Mutating a nanobody against a DUF1491 protein

An arginine on one strand of the target stands out at this site, because the starting nanobody surrounds it with acidic, basic, polar and aromatic side chains. The target is a DUF1491 domain-containing protein from Hyphomonadaceae. All structures and binding outcomes here are predictions from modeled interfaces, not measurements.

Target sequence: MPTQIWVEALIRRAQLAGAAGFVVHAGDAARGDVVIKVADLSGGARVYVPRTGMDGCRRFAALDAQGVGPDEASADDYFNRARQRDADVWLVEIEDPQGRHFLTEPVEP

Starting nanobody: EVQLVESGGGLVQPGGSLRLSCAASGRTDFLQRNGWFRQAPGQEREFVALIKYSSSETDYSDSAKGRFTISRDNAKNTVYLQMNSLKPEDTGVYFCAADENFLQQWQYWGQGTQVTVSS

Predicted starting complex, target first:
Amino acid sequence: MPTQIWVEALIRRAQLAGAAGFVVHAGDAARGDVVIKVADLSGGARVYVPRTGMDGCRRFAALDAQGVGPDEASADDYFNRARQRDADVWLVEIEDPQGRHFLTEPVEP
Amino acid sequence: EVQLVESGGGLVQPGGSLRLSCAASGRTDFLQRNGWFRQAPGQEREFVALIKYSSSETDYSDSAKGRFTISRDNAKNTVYLQMNSLKPEDTGVYFCAADENFLQQWQYWGQGTQVTVSS
């Protein structure tokens, strides 16, 4: 599945549940990586990135332990750094007062 | 619709080196990751190394870290595994693998190439 289609499906799921979703930066449509920011609209945010486990399997992980979040300013700073490191990355924002990410893939606790 | 063909396996003495190659063909424009796995007789297949197309970010298993290097030649659509300081426990069939995205991991597999580390 092309990354663009995956991103569109994520945003659609958020919209159907009454949240909002936006592409902040469009990366490579076929194979770009993704970084997901979930803003709670009260000044808080979390950032989710794909991580590779020791078994080679990919899961999403929140970056709370790396000091990204809980404030939105730190999440926005991470977005800027991620774009600078990888021009092909997709930066996606989900806005939901309940802080839901709408990912269907495994997410680390 | 994606084919992966490994080469470069063989017999090597402990402490030696080998370079494995994996040529990809078919509909490769959606591949996000290439990787190497290995399987010794009677053992489960285990992860060795991966490289991402987009960022060229790499990851290694603990057993490979510091001894093996994965790299990619985009012009040849080929991924390589440079294996140094080989040990008898590195013996096994090495498989090239690839996947497109998050939905189904490691979708495509090669047939494997035998690596034997023995005196």

Numbering is sequential along each chain, with no antibody scheme. That arginine is target R58. Initially, the binder's CDR3 lies across it and reaches target M1 and W6, CDR1 follows the loop around target R31, and CDR2 meets target D33 and T52. Each round mutates the template, meaning the best binder so far.

Round 1 makes Q32→R + D99→R + W106→F, and predicted affinity falls sharply. In the template, binder Q32 hydrogen-bonds to target T3 and the G32 backbone, binder D99 forms a salt bridge with target R58, and binder W106 hydrogen-bonds to the target G56 backbone. The variant has no reliable pose. New positive charges near target arginines may repel, but no single mutation can be blamed.

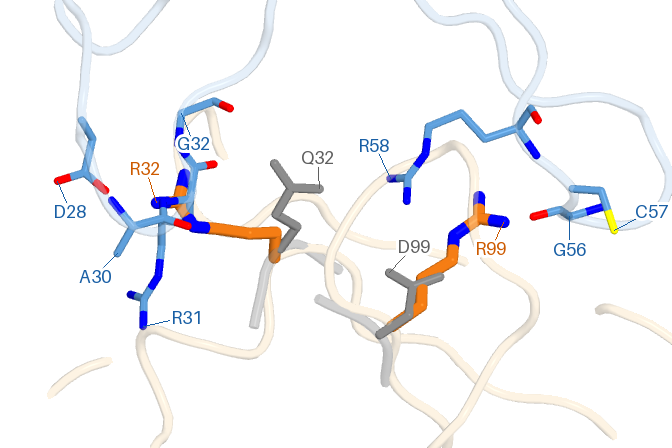
Q32→R and D99→R laid onto the template pose near target R31, G32 and R58, with old side chains gray, new ones orange and target residues blue. Each close-up shows one of several predicted models, with close polar atoms joined by dashes; some don't hold up in repeat predictions, and the text doesn't count them.

In round 2, Q32→T alone is predicted to impair binding severely. Besides making its hydrogen bonds, the glutamine rests against target R31. Threonine is shorter and branches near the backbone, so it probably cannot span the same partners, though there is no dependable pose to check.

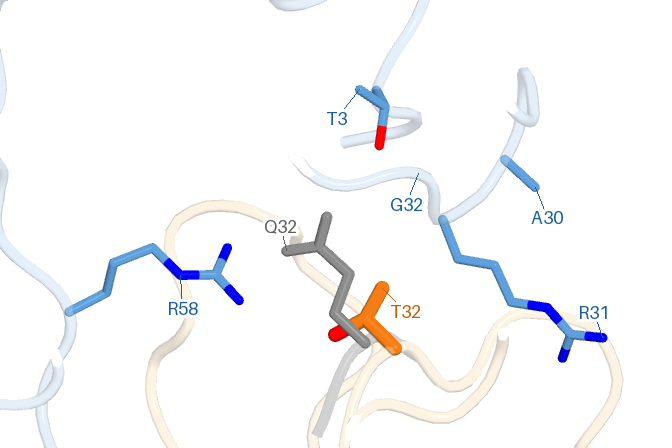
Q32→T near target T3, R31 and G32.

With D29→T in round 3, predicted binding is essentially unchanged, and the template keeps D29. Both residues hydrogen-bond to target R31 through their own backbone, which likely explains why the side chain can be swapped.

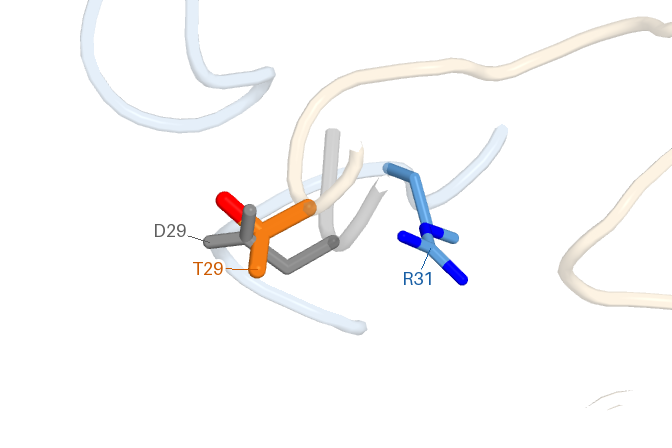
D29→T beside target R31.

Round 4, L31→I + Q32→R + Y53→L, is expected to reduce affinity. Binder L31 and Y53 both contact target R31, while their replacements find no steady partner. The new R32 lies against that same arginine, putting like charges together. The pose shifts, with the framework gaining contact at target M54 and G56 as binder T28 and D29 lose their backbone bonds to target R31. A loosened hold on that loop is a plausible cause.

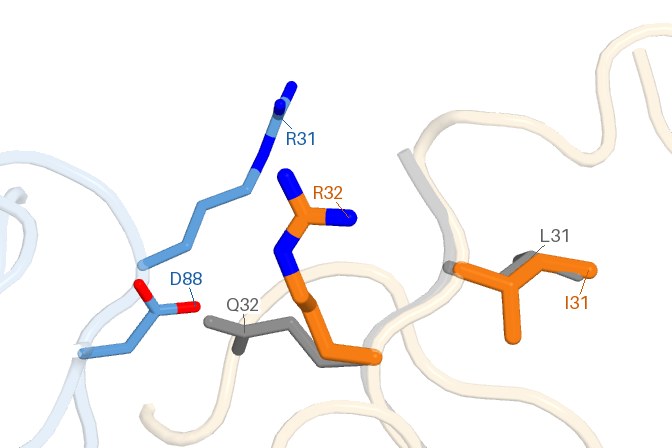
Q32→R and L31→I near target R31 and D88, with the old binder laid onto the new pose.

Round 5 tries D99→A, and predicted affinity falls. Alanine cannot keep the salt bridge to target R58, and the binder shifts. Its K52 and S55 reach target D86 and its F37 meets target G56, but its T28 and F30 lose contacts with target R31, P2 and A30. Here the gains apparently do not cover the losses.

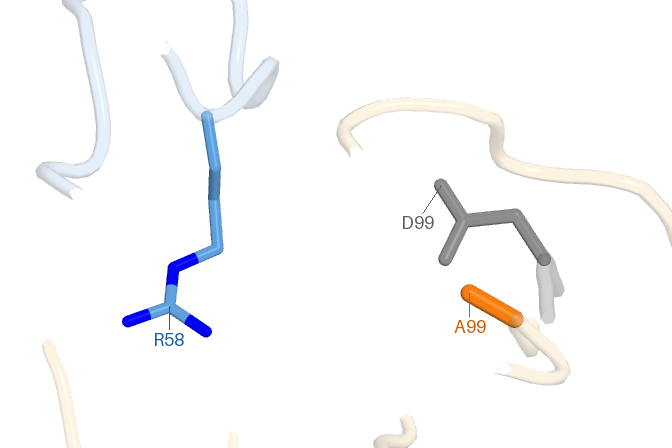
D99→A beside target R58.

For F30→I + L103→E + Q105→L in round 6, predicted binding is greatly reduced, and the complex cannot be modeled with confidence. In the template, binder F30 covers target P2 and A30, binder L103 touches target M1, and binder Q105 hydrogen-bonds to the target R58 backbone. Putting a charge at a hydrophobic contact could hurt, as could losing the ring or the amide.

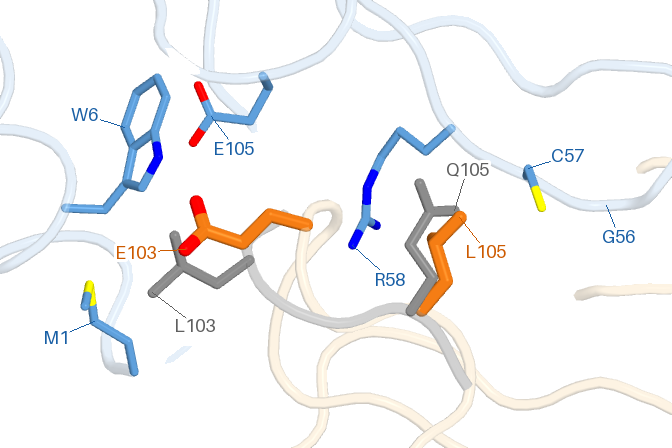
L103→E and Q105→L laid onto the template pose near target M1, W6 and R58.

Round 7 combines F30→S + Q32→R + W106→F and is expected to reduce affinity drastically. No trustworthy pose emerges. Serine removes the ring that lies on target P2 and A30, arginine again sits near target R31, and phenylalanine lacks the indole NH that can bond to the target G56 backbone. Their effects cannot be separated.

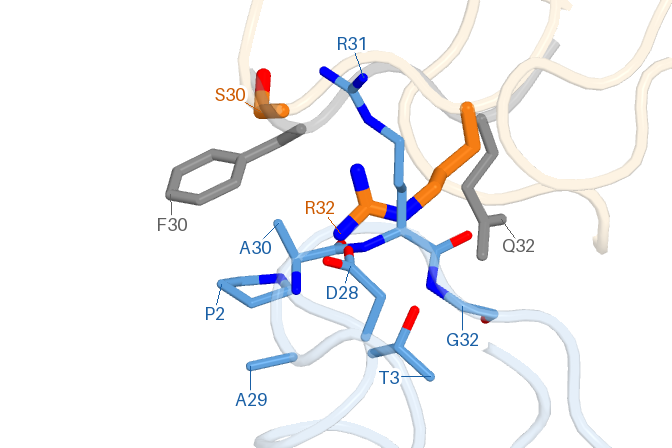
Q32→R and F30→S laid onto the template pose near target P2, A30 and R31.

Round 8 tries D99→Q, and predicted affinity rises, making this the new template. The salt bridge to target R58 disappears, and glutamine has no steady target contact of its own. In the shifted pose, binder R33, previously close to the like-charged target R58, forms a salt bridge with target D33. Framework F37 meets target G56, and framework F47 makes a backbone-to-backbone hydrogen bond with target M54.

Binder T28 and F30 lose the same contacts as in round 5. Since alanine also removes the charge yet fares worse, losing the acid cannot be the whole explanation. Glutamine may support the rearranged loops better, but the contacts do not settle this.

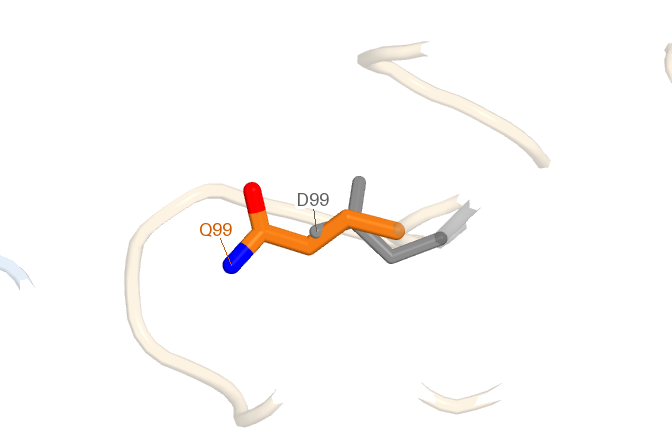
D99→Q with the old binder laid onto the new pose and no target residue close enough to draw.

In round 9, S55→R is predicted to impair binding heavily. The serine now sits against target D86, so arginine might look like a good charge partner, yet the variant has no convincing pose. There may be too little room for so long a side chain.

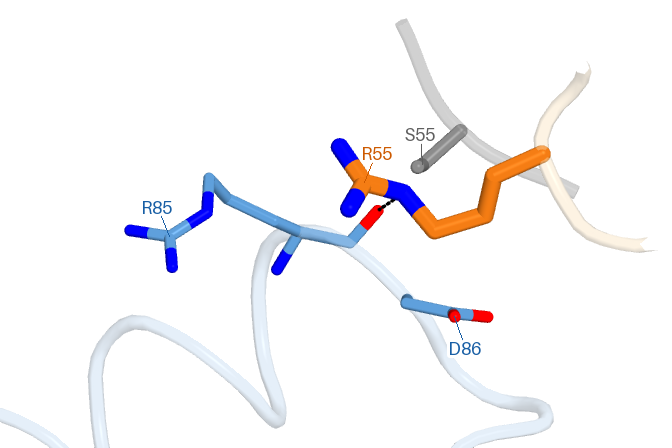
S55→R near target R85 and D86.

Round 10 brings F30→W + R33→N + S55→D, and predicted affinity drops steeply, leaving the pose uncertain. Binder F30 only grazes target R31 in this template, so the other mutations are easier to interpret. Asparagine cannot form the salt bridge to target D33, and aspartate puts an acid beside target D86. Either may contribute, as may the bulkier tryptophan.

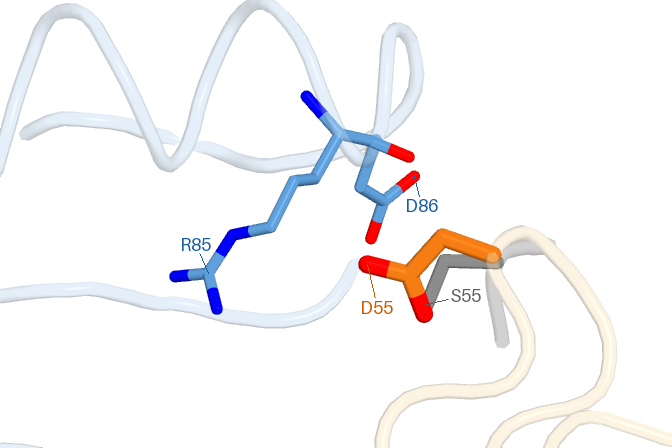
S55→D near target R85 and D86.

After Q32→R + E57→V + N101→Y in round 11, predicted binding is much reduced. The template's Q32 hydrogen-bonds to the backbone of target R31 and G32, its N101 does likewise with target M1 and A30, and its E57 pairs with target R85. The replacements probably disrupt this polar network, although the variant cannot be placed reliably.

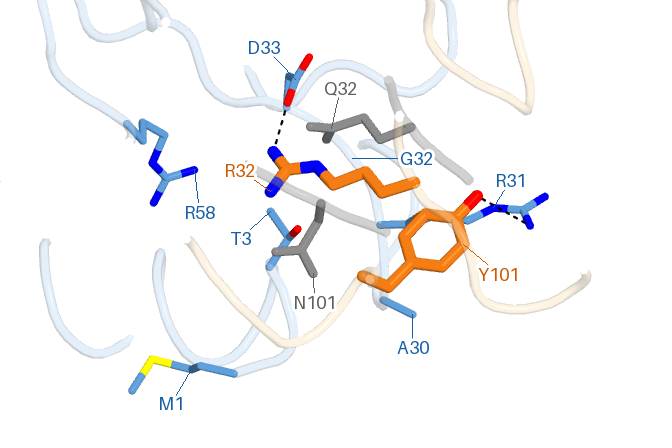
N101→Y and Q32→R near target M1, A30, R31 and G32.

Round 12 makes K52→R, which is expected to reduce affinity substantially. The lysine lies against target D33 and forms salt bridges with both D33 and D86, whereas arginine keeps only the bridge to D33. Binder S54 and S55 also leave target D88 and D86, and a backbone bond to target R31 passes from binder L31 to F30. The charge is the same, so the larger, flat guanidinium group presumably fits this acidic patch poorly.

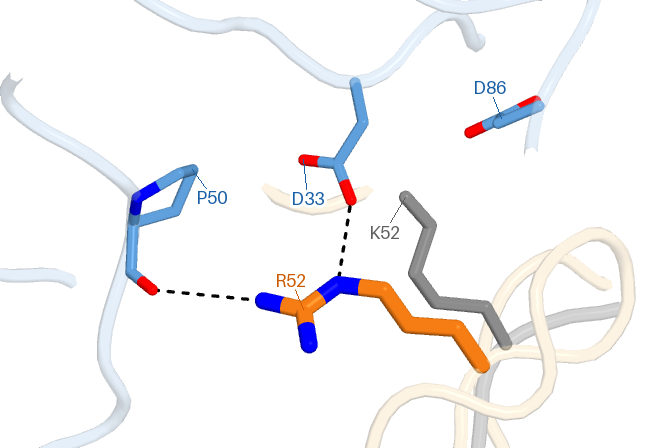
K52→R near target D33, P50 and D86.

Round 13, E57→Q + E100→V + Q104→E, is predicted to improve binding, and all three mutations enter the template. Binder Q57 still rests on target R85, giving up a salt bridge but also removing a negative charge near target D86. Binder E104 gains a hydrogen bond to the backbone of target M1, which glutamine hardly reached. Position 100 only brushes target R31 before and after.

Elsewhere, binder L103 and W106 settle against target R58 and G56 respectively, while binder K52 loses its bridge to target D86. Less repulsion and a closer CDR3 fit are both reasonable explanations, but no mutation is tested alone.

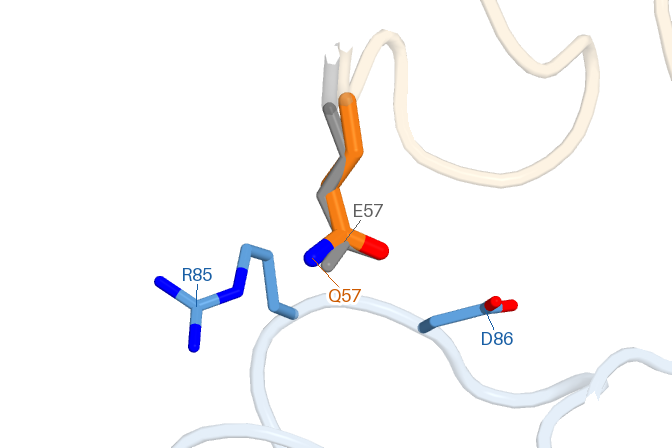
E57→Q beside target R85 and D86.

With D29→L + Y53→L + F102→W in round 14, predicted affinity falls a long way. Binder F102 nestles among target W6, V34, P50, R58 and F60. Tryptophan keeps those partners and adds hydrogen bonds to target T3 and the G32 backbone, while the leucines replace residues that only skim target R31. However, binder L31 loses its bond to target R31, and binder S54 loses target D86 and D88. The larger ring may gain local contacts at the expense of the other loops, though the leucines could also be responsible.

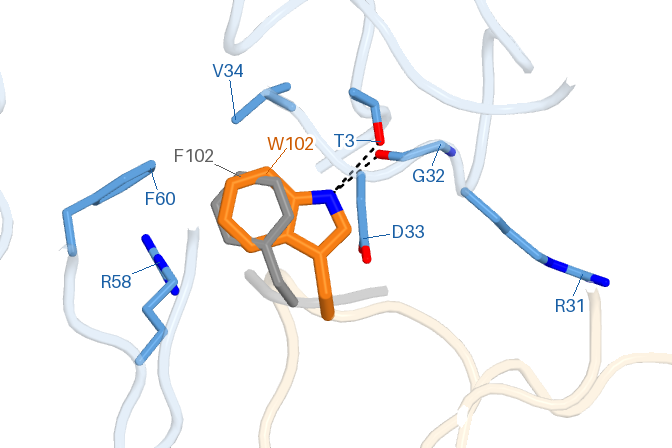
F102→W among target T3, G32, V34, R58 and F60.

Round 15 tests S54→A + D59→I + L103→Q and is predicted to impair binding badly, with no credible pose. Alanine lacks the hydroxyl with which binder S54 can bond to target D86. Glutamine puts a polar group where binder L103 lies against target M1, W6 and R58. Binder D59 has only glancing contact with target R51 and T52, making it a less obvious suspect.

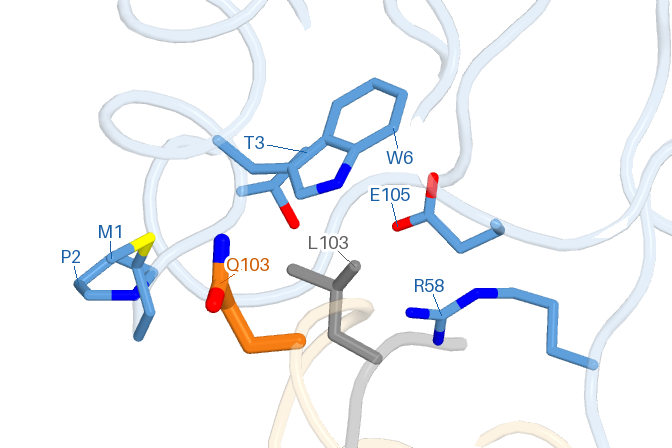
L103→Q near target M1, W6 and R58.

In round 16, L31→F + S55→T + L103→G is expected to reduce affinity greatly, and the binder's placement is again unresolved. Glycine removes the hydrophobic side chain next to target M1 and W6 and may loosen CDR3. The other mutations add bulk where binder L31 bonds to target R31 and binder S55 meets target D86, so the cause could be shared.

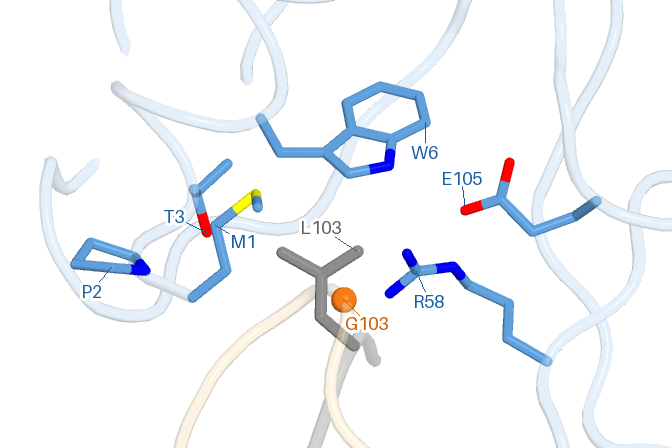
L103→G near target M1, W6 and R58.

Round 17 makes F30→I + L50→V + E104→T, and predicted binding is reduced. Binder F30 and L50 contribute little direct contact beforehand. Threonine loses the glutamate's hydrogen bond to target M1, binder L103 trades target M1 and R58 for T3, and binder F102 leaves target W6. Binder K52 regains its bridge to target D86, which apparently does not compensate for the looser CDR3.

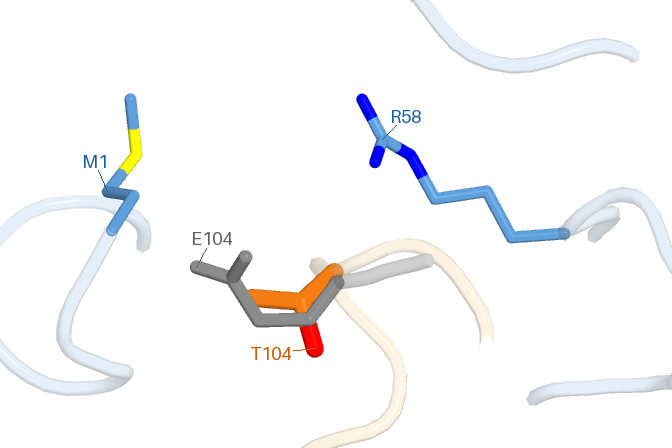
E104→T near target M1 and R58.

For F102→V in round 18, predicted affinity plunges, and no well-defined pose remains. Valine is hydrophobic too, but is probably too small to fill the space between target W6, V34, P50, R58 and F60. As a lone mutation, it points directly to the importance of the phenylalanine.

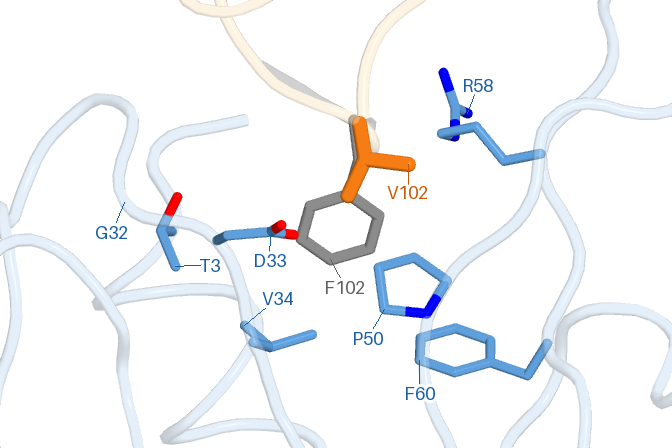
F102→V among target V34, P50, R58 and F60.

The best design is the round 13 template, carrying E57→Q + D99→Q + E100→V + Q104→E. Its predicted binding is far better than that of the starting nanobody, and its interface is modeled with confidence.

Final sequence: EVQLVESGGGLVQPGGSLRLSCAASGRTDFLQRNGWFRQAPGQEREFVALIKYSSSQTDYSDSAKGRFTISRDNAKNTVYLQMNSLKPEDTGVYFCAAQVNFLEQWQYWGQGTQVTVSS

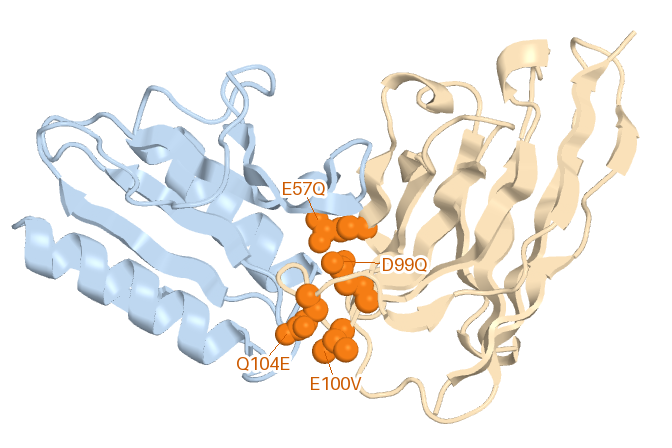
The whole final complex, with the target pale blue, the binder pale orange and side chains that differ from the start as orange spheres.

Against this target, the predictions favor a CDR3 with phenylalanine at 102 in the largely hydrophobic patch around target W6 and F60, and leucine at 103 against target M1, W6 and R58. Around them, binder N101, E104 and W106 hydrogen-bond to the target backbone, while framework F37 and F47 cover the stretch from target T52 to G56. Glutamine is preferred at binder position 32, beside target R31, and at position 99, where its benefit seems indirect. The acidic patch of target D33, D86 and D88 suits binder R33 and K52 together with small serines at 54 and 55, and a neutral Q57 is accommodated beside target R85.

The predictions disfavor threonine at binder position 32, alanine at 99, valine at 102, and arginine at 52 or 55, even though the neighboring target residues are acidic. Arginine at 32, tryptophan at 102, and polar residues or glycine at 103 also look risky, though they appear only alongside other mutations. Overall, the modeled interface favors side chains that let all three loops sit on the target together, even at the cost of an individual salt bridge.